User: The target is a muconolactone isomerase domain-containing protein from Alphaproteobacteria.

Target sequence: MQFFALLVRNTEKFTDADFAPLLPGEAEQRRTLYAEGAVRQVWNRGDIPGSGMMFEAGSDADVRSHLATLPLVKAGMMDIAAVVPLQPYPGFGPKR

Starting antibody Fv: VH: QVQLQESGPGLVKPSETLSLTCTVSGFSVSLPWWHWVRQAPGKGLEWLGVILVKGRTTYNTPFTSRLTISVDTSKNQFSLKLSSVTAADTAVYYCARIDPGFNVHWGQGTLVTVSS VL: EIVLTQSPDFQSVTPKEKVTITCRASQRVHRQLHWYQQKPDQSPKLLIKHASTLESGIPSRFSGSGSGTDFTLTINSLEAEDAATYYCQQDVYIKVTFGQGTKLEIK

Predicted structure:
């Protein structure tokens, strides 16, 4: 099943200097999730500091446990704003 | 070269506070991921807690009311205080840096005995 | 709370044999499962990180496998120096847990 996760950086509590030492580990863990097939796509948000991530997972709980492995989430420096289960769009199928 | 070394009293009386310091070299203690772990004689490893950026801490549930982990950036040290100790708190105490990329560094460990 | 259960608790082993130690998690830990070796009066030493990645400087006779809840540490051709206690550890969330340990002794 596919899920869309929306993440927000906690910029009210943490500065760029606070984030900087965690960013290499964050990138490494995101690469691991991608290589394992748990994450299929990752975007930076264009509206506020944060991320959008497309997951292949079995449940909402499974997605949230994957997200927990991210250094920024683990440190309380990034919050999970939403985890949305997705179903295939049927409108591209044959008309009859 | 990252090195961690525990220091503090090896003997603590029951009901008193166990206090240990970990001296860090090779990394700034202002970085996150500083852990305390203990091991009672003949027993397994028991995680106590971690300190992160801005002094944020998370403790293992049984220790929430007794444990304090703090950082002294001027001395490049982080410390552990465990209040109201009993004989059950007798253990070898380790400080460690366990970051999410798994660059792992352990101190040598220090035995603390709780005895009258 | 994530509980890690190792098997066996103790094993007496002959050099050159293949040794398998298992670790079962009470809930999914994905690949956030790590293996340590600890010899008497020493700090734990990391062997395997993220289920299967061998730590630098660790002999290739050590390997790890598994994901989700069931994990295995394998020593392909045991050497006398491998007599130690082995622990699995998880860090899916901020709170860390260790398995109870598996002690290997040489026959």
């Amino acid at each position: 099943m596919q899920f869309f996760a929306l993440l927000v950086r906690n910029t009210e509590k943490f500065t760029d200097a606070d984030f900087a030492p965690l960013l290499p580990g964050e990138a490494e863990q995101r690469r691991t999730l991608y290589a394992e097939g748990a994450v299929r796509q990752v975007w930076n948000r264009g509206d506020i500091p944060g991320s959008g991530m497309m997951f292949e997972a079995g449940s909402d709980a499974d997605v949230r446990s994957h997200l927990a492995t991210l250094p920024l989430v683990k440190a309380g420096m990034m919050d999970i704003a939403a985890v949305v289960p997705l179903q295939p769009y049927p409108g591209f199928g044959p008309k009859r | 070269q990252v090195q961690l070394q525990e220091s503090g009293p090896g003997l603590v009386k029951p009901s008193e506070t166990l206090s240990l310091t970990c001296t860090v070299s090779g990394f700034s203690v202002s970085l996150p991921w500083w852990h305390w772990v203990r091991q009672a004689p003949g027993k397994g490893l028991e995680w106590l807690g971690v300190i992160l950026v801005k002094g944020r801490t998370t403790y293992n549930t049984p220790f929430t009311s007794r444990l304090t982990i703090s950082v002294d950036t001027s001395k490049n040290q982080f410390s552990l205080k465990l209040s109201s100790v009993t004989a059950a708190d007798t253990a070898v105490y380790y400080c460690a840096r366990i970051d999410p990329g798994f660059n792992v560094h352990w101190g040598q460990g220090t035995l603390v005995t709780v005895s009258s | 709370e994530i509980v890690l259960t190792q098997s066996p608790d103790f094993q007496s082993v002959t050099p050159k044999e293949k040794v398998t130690i298992t670790c079962r998690a009470s809930q999914r830990v994905h690949r956030q499962l790590h293996w340590y070796q600890q010899k008497p009066d020493q700090s734990p030493k990391l062997l395997i990180k993220h289920a299967s990645t061998l730590e630098s400087g660790i002999p290739s006779r050590f390997s790890g496998s598994g994901s989700g809840t069931d994990f295995t540490l394998t020593i392909n051709s045991l050497e006398a120096e491998d007599a130690a206690t082995y622990y699995c550890q998880q860090d899916v969330y901020i709170k860390v847990t260790f398995g109870q340990g598996t002690k290997l002794e040489i026959k």

Advisor: All structures and binding effects here are model predictions, not experimental findings.

User: Number each chain sequentially, with H: and L: marking the binder's heavy and light chains and target residues unprefixed. Does aspartate in place of H:Pro100, with leucine in place of H:Gly101, help or hurt?

Advisor: It is predicted to help. In CDR-H3, aspartate rests against Pro71 as proline does, while leucine reaches the helix residues Gly25 and Glu28, where glycine has no steady contact. Elsewhere, L:Asp91 gains a salt bridge to Lys74, L:Val92 loses its backbone hydrogen bond to that lysine, H:Trp33 leaves Pro71, and H:Val53 trades Met77 for Asp18. Leucine's added packing may explain the gain, though neither mutation is isolated. This variant becomes the parent.

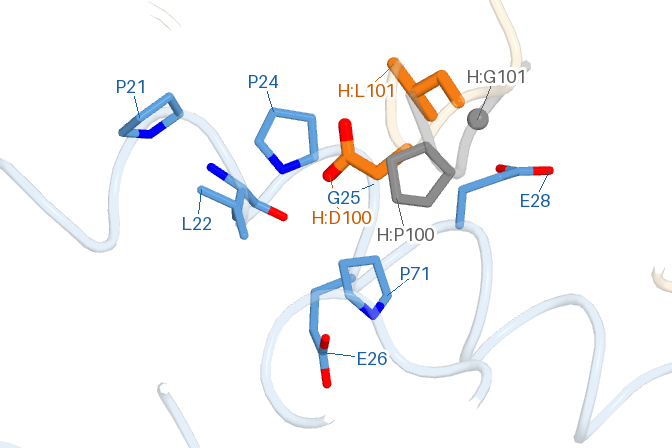
Aspartate at H:100 and leucine at H:101 near Gly25, Glu28 and Pro71, with old side chains gray, new ones orange and target residues blue. Throughout, dashed lines are the polar contacts of just the one model drawn; the discussion ignores those that don't recur across predictions.

User: Say we put threonine in place of L:Gln32 and phenylalanine in place of L:Val92. Gain, loss, or no real change?

Advisor: A large predicted loss. In the parent, glutamine lies against Thr69, and valine grazes Ser65, Ala68, Thr69 and Lys74. The variant cannot be placed reliably on the target. A phenyl ring may crowd that helix, but shortening the glutamine could also matter.

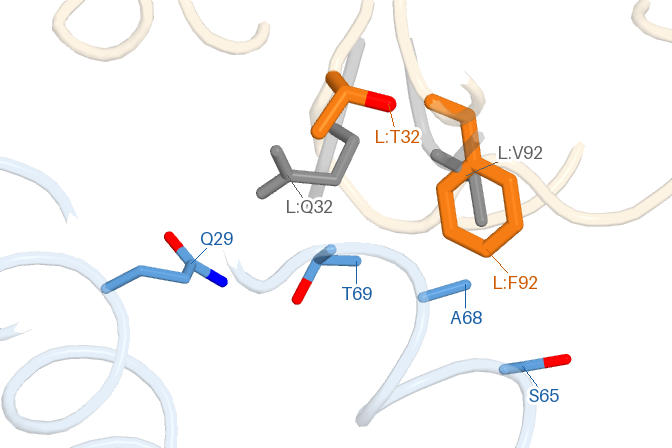
Threonine at L:32 and phenylalanine at L:92 near Gln29, Ser65, Ala68 and Thr69.

User: State how tyrosine in place of H:Trp33, with asparagine in place of L:Arg31, alters the interaction.

Advisor: The modelled interaction is greatly diminished. The parent's tryptophan contacts Leu22 and Lys74, and its arginine forms a salt bridge with Glu36. No dependable complex emerges, so the smaller ring and the missing charge are both only possible causes.

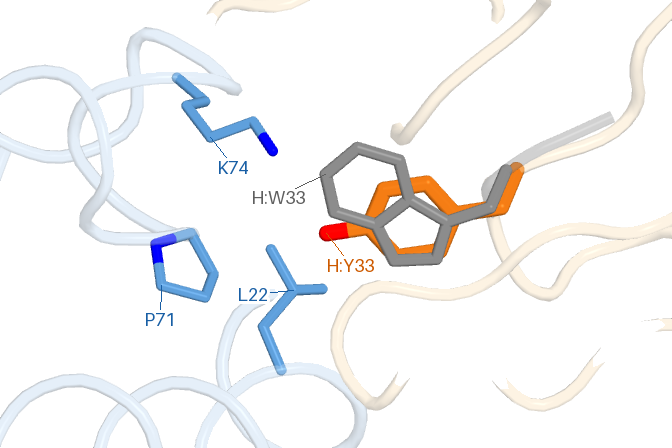
Tyrosine in place of H:Trp33 near Leu22, Pro71 and Lys74.

User: Can you tell me whether tryptophan in place of L:Val92, with valine in place of L:Tyr93, benefits or damages the interface?

Advisor: Binding is expected to suffer badly. The parent's CDR-L3 meets Ser65 and Ala68 through tyrosine, with valine just brushing the surface. The variant's placement is uncertain, but reversing the order of small and large side chains plausibly spoils that fit.

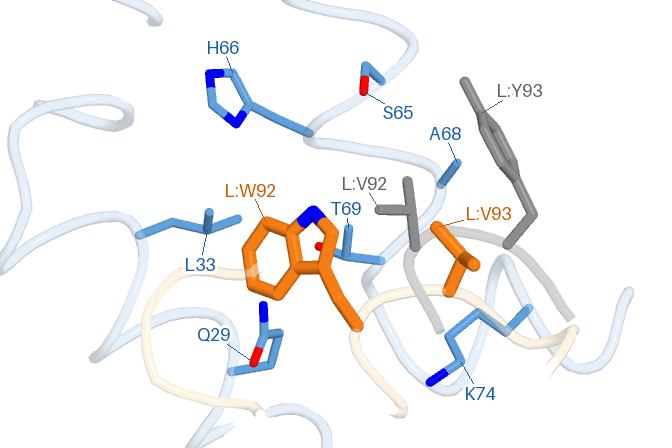
Tryptophan at L:92 and valine at L:93 near Ser65, Ala68, Thr69 and Lys74.

User: Is binding preserved, improved, or reduced with tryptophan in place of H:Arg56 and isoleucine in place of H:Asp100?

Advisor: Sharply reduced, in the prediction. Arginine lies against Phe14 in the parent, and aspartate against Pro71. Both charged residues give way to hydrophobic ones, and with no trustworthy bound structure, the contacts cannot say which matters.

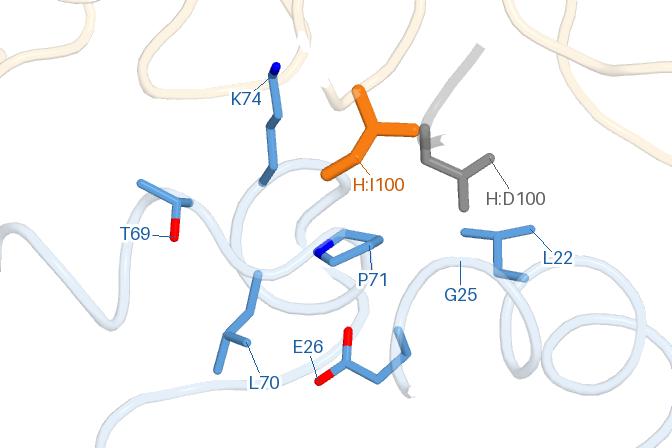
Isoleucine in place of H:Asp100 near Leu22, Glu26, Pro71 and Lys74.

User: Does tyrosine in place of H:Arg56 help or hurt on its own?

Advisor: It is predicted to hurt greatly, leaving no convincing binding arrangement. Arginine's flexibility or charge may suit the surface by Phe14 better than a rigid ring does. The preceding loss therefore need not come from H:100.

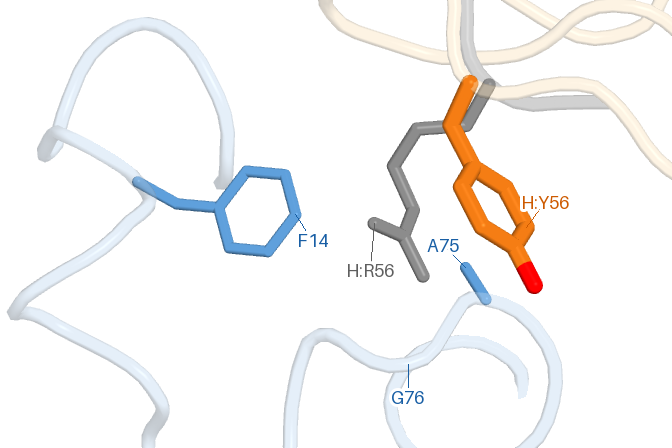
Tyrosine in place of H:Arg56 near Phe14, Ala75 and Gly76.

User: Suppose the binder has tyrosine in place of H:Leu31 and valine in place of H:Asp100. Gain, loss, or no real change?

Advisor: A large computed loss. The parent's leucine and aspartate touch Pro21 and Pro71 respectively, while the variant's contacts are unresolved. Extra bulk at the first site or a branched, uncharged residue at the second could be responsible.

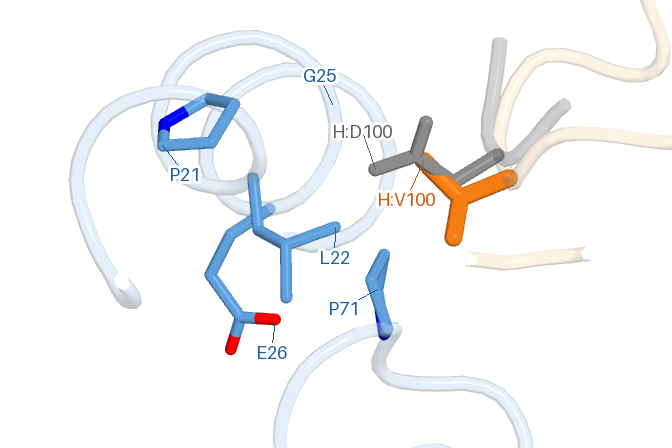
Valine in place of H:Asp100 near Leu22, Gly25, Glu26 and Pro71.

User: State how phenylalanine in place of L:Tyr93, with leucine in place of L:Ile94, alters the interaction.

Advisor: Predicted binding is essentially unaltered. Phenylalanine keeps the ring's contacts with Ser65 and Ala68, suggesting the hydroxyl is dispensable. Changes around Lys74 may cancel: L:Phe93 and L:Val92 gain backbone hydrogen bonds to it, but leucine touches it less than isoleucine does and L:Asp91 loses its salt bridge. Neither mutation is kept.

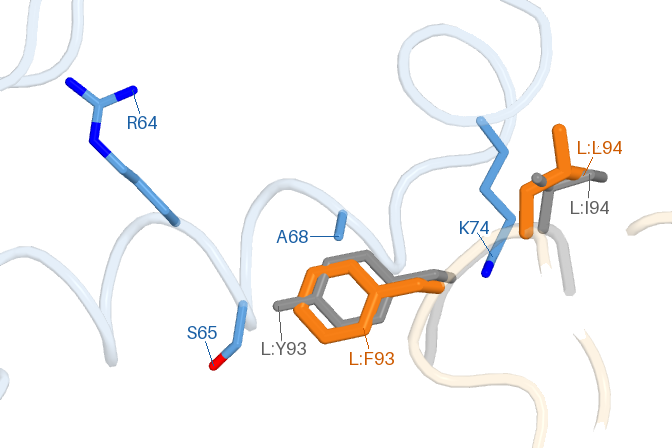
Phenylalanine at L:93 and leucine at L:94 near Ser65, Ala68 and Lys74.

User: Can you tell me whether valine in place of L:His30, with tyrosine in place of L:Ile94, benefits or damages the interface?

Advisor: Modelled binding suffers severely. The parent's histidine hydrogen-bonds to Ser65 and nestles against it and His66, while isoleucine contacts Lys74. Valine's side chain cannot make that bond, and tyrosine may be too large, though no reliable complex supports either explanation.

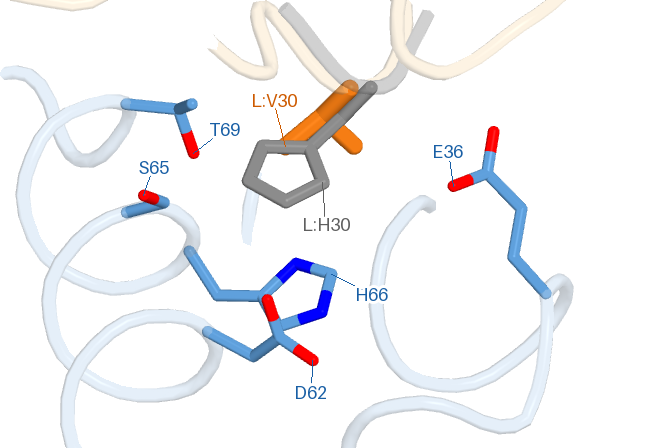
Valine in place of L:His30 near Asp62, Ser65 and His66.

User: Is binding preserved, improved, or reduced with aspartate in place of H:Lys54?

Advisor: It is predicted to be heavily reduced. This CDR-H2 lysine forms a salt bridge with Asp18 in the parent. Reversing the charge probably turns attraction into repulsion, which would explain why the variant finds no clear position on the target.

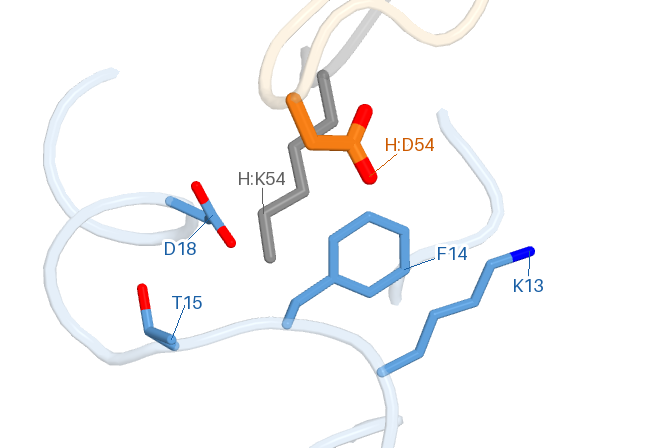
Aspartate in place of H:Lys54 near Lys13, Phe14 and Asp18.

User: Does valine in place of H:Pro32, with alanine in place of L:Tyr93, help or hurt?

Advisor: It hurts predicted binding. Valine contacts Leu22 where proline meets Pro21. Alanine gives up tyrosine's packing against Ser65 and Ala68 and only skims Lys74, which also loses its packing with H:Trp33 and L:Ile94. Removing the ring is a plausible cause, although valine may contribute.

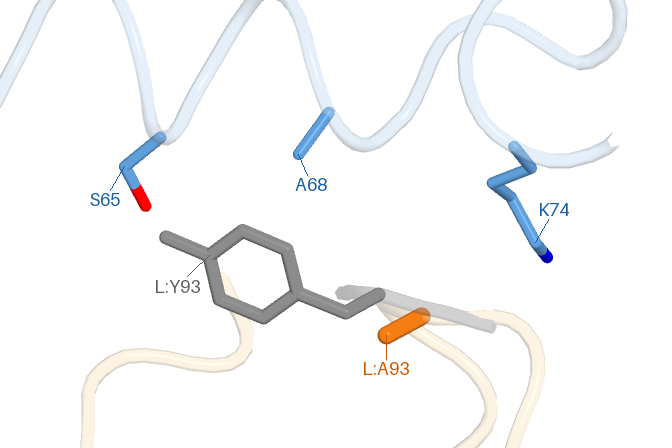
Alanine in place of L:Tyr93 near Ser65, Ala68 and Lys74.

User: Say we put isoleucine in place of H:Pro32 and alanine in place of H:Asp100. Gain, loss, or no real change?

Advisor: A large loss is expected. The parent's residues touch Pro21 and Pro71 respectively, and the new contacts are too uncertain to describe. Proline's rigidity or aspartate's polarity may help shape these loops, but their effects cannot be separated.

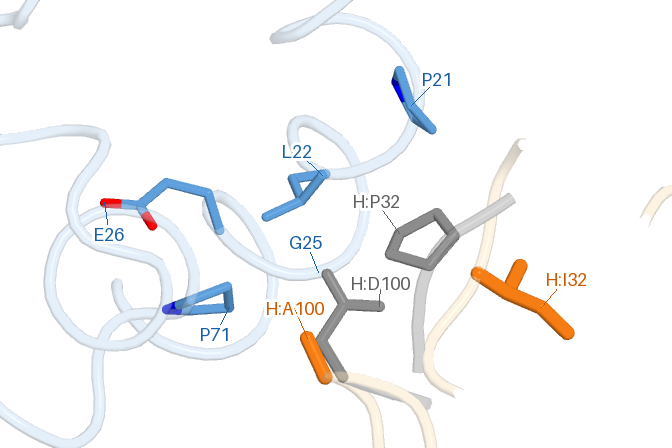
Isoleucine at H:32 and alanine at H:100, overlaid on the parent's pose near Pro21, Leu22 and Pro71.

User: State how serine in place of L:Arg31, with tyrosine in place of L:Gln32, alters the interaction.

Advisor: The computed interaction is diminished. Serine loses arginine's salt bridge to Glu36 and finds no steady partner. Tyrosine packs against Gln29 and hydrogen-bonds to it, replacing glutamine's contact with Thr69. Nearby, L:Arg28 loses its salt bridge to Asp62 and L:His30 lets go of Ser65. Disruption across CDR-L1 seems to outweigh the gains, which include H:Leu101 reaching Pro24 and L:Tyr93 hydrogen-bonding to Ser65. The first variant remains the parent.

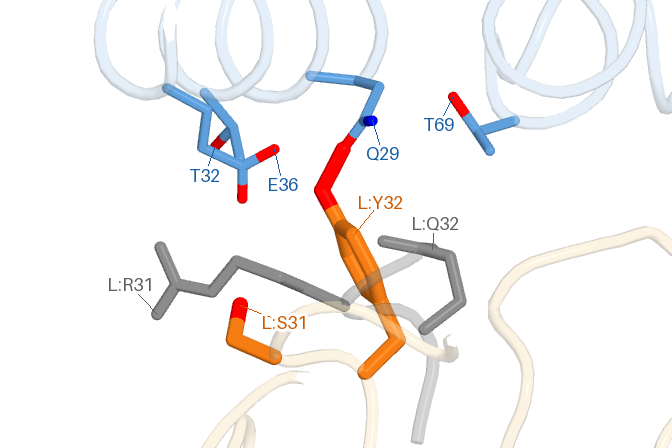
Serine at L:31 and tyrosine at L:32 near Gln29, Thr32, Glu36 and Thr69.

User: Can you tell me whether valine in place of L:Ile94 benefits or damages the interface?

Advisor: It is predicted to benefit binding. Valine, one carbon smaller, only grazes Lys74, whereas isoleucine packs against it. H:Val53 regains Met77, but H:Trp33 loses Lys74 and H:Leu52 loses Ala75. These contacts do not readily explain the gain. This variant becomes the parent.

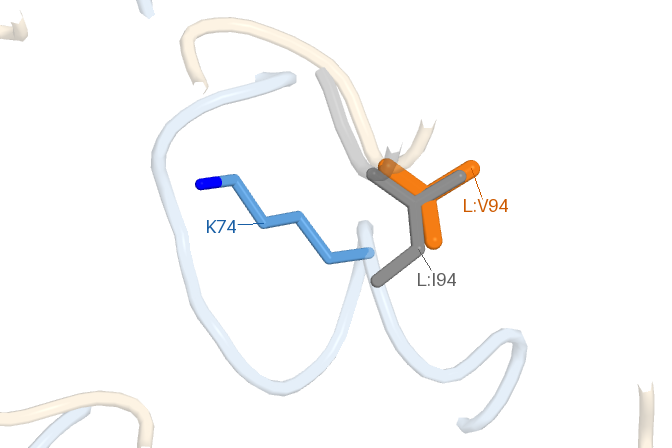
Valine in place of L:Ile94 beside Lys74.

User: Is binding preserved, improved, or reduced with serine in place of L:Arg31 and leucine in place of L:Val96?

Advisor: Improved, by prediction. Arginine's packing against Thr32 and Glu36 and its salt bridge give way to a serine hydrogen bond with Glu36. Neither residue at L:96 steadily touches the target, yet H:Trp33 regains Pro71 and Lys74, so leucine may act indirectly. Neither mutation earns sole credit, but the earlier loss with this serine may reflect its tyrosine neighbor or the different parent. Both mutations are kept.

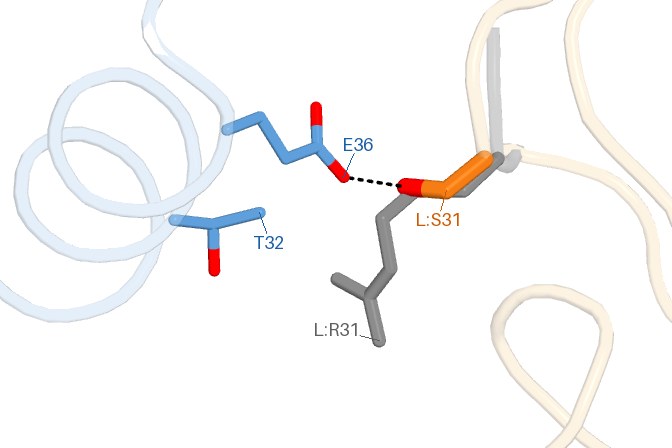
Serine in place of L:Arg31 near Thr32 and Glu36.

User: Which design is best overall, and what does this target want from a binder?

Advisor: The last variant, which is predicted to bind far better than the start. It carries H:Asp100, H:Leu101, L:Ser31, L:Val94 and L:Leu96.

Its sequence: VH: QVQLQESGPGLVKPSETLSLTCTVSGFSVSLPWWHWVRQAPGKGLEWLGVILVKGRTTYNTPFTSRLTISVDTSKNQFSLKLSSVTAADTAVYYCARIDDLFNVHWGQGTLVTVSS VL: EIVLTQSPDFQSVTPKEKVTITCRASQRVHSQLHWYQQKPDQSPKLLIKHASTLESGIPSRFSGSGSGTDFTLTINSLEAEDAATYYCQQDVYVKLTFGQGTKLEIK

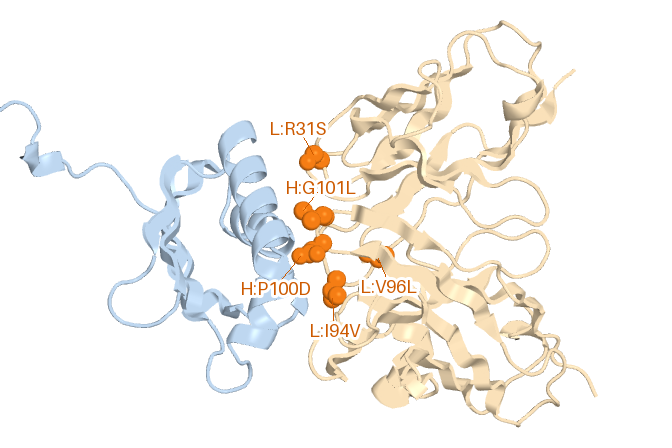
The whole final complex, with the target pale blue, the binder pale orange and side chains that differ from the start as orange spheres.

On the heavy chain, the predictions favor a positive H:Lys54 opposite Asp18, amid hydrophobic packing: H:Leu31 and H:Pro32 on Pro21 and Leu22, H:Trp33 on Pro71 and Lys74, and H:Val53 on Phe14 and Met77. They also favor, as a pair, H:Asp100 beside Pro71 and H:Leu101 against Gly25 and Glu28.

On the light chain, the favored design matches charges, L:Arg28 with Asp62 and L:Asp91 with Lys74, and offers hydrogen bonds from L:His30 to Ser65 and L:Ser31 to Glu36. It keeps L:Gln32 against Thr69, and an aromatic ring at L:93 over Ser65 and Ala68, flanked by compact valines.

The clearest things to avoid are aspartate at H:54 and tyrosine at H:56. Large aromatics at L:92, small aliphatic residues at L:93, and alanine, valine or isoleucine at H:100 also accompany weaker predicted binding, though that evidence comes only from paired mutations.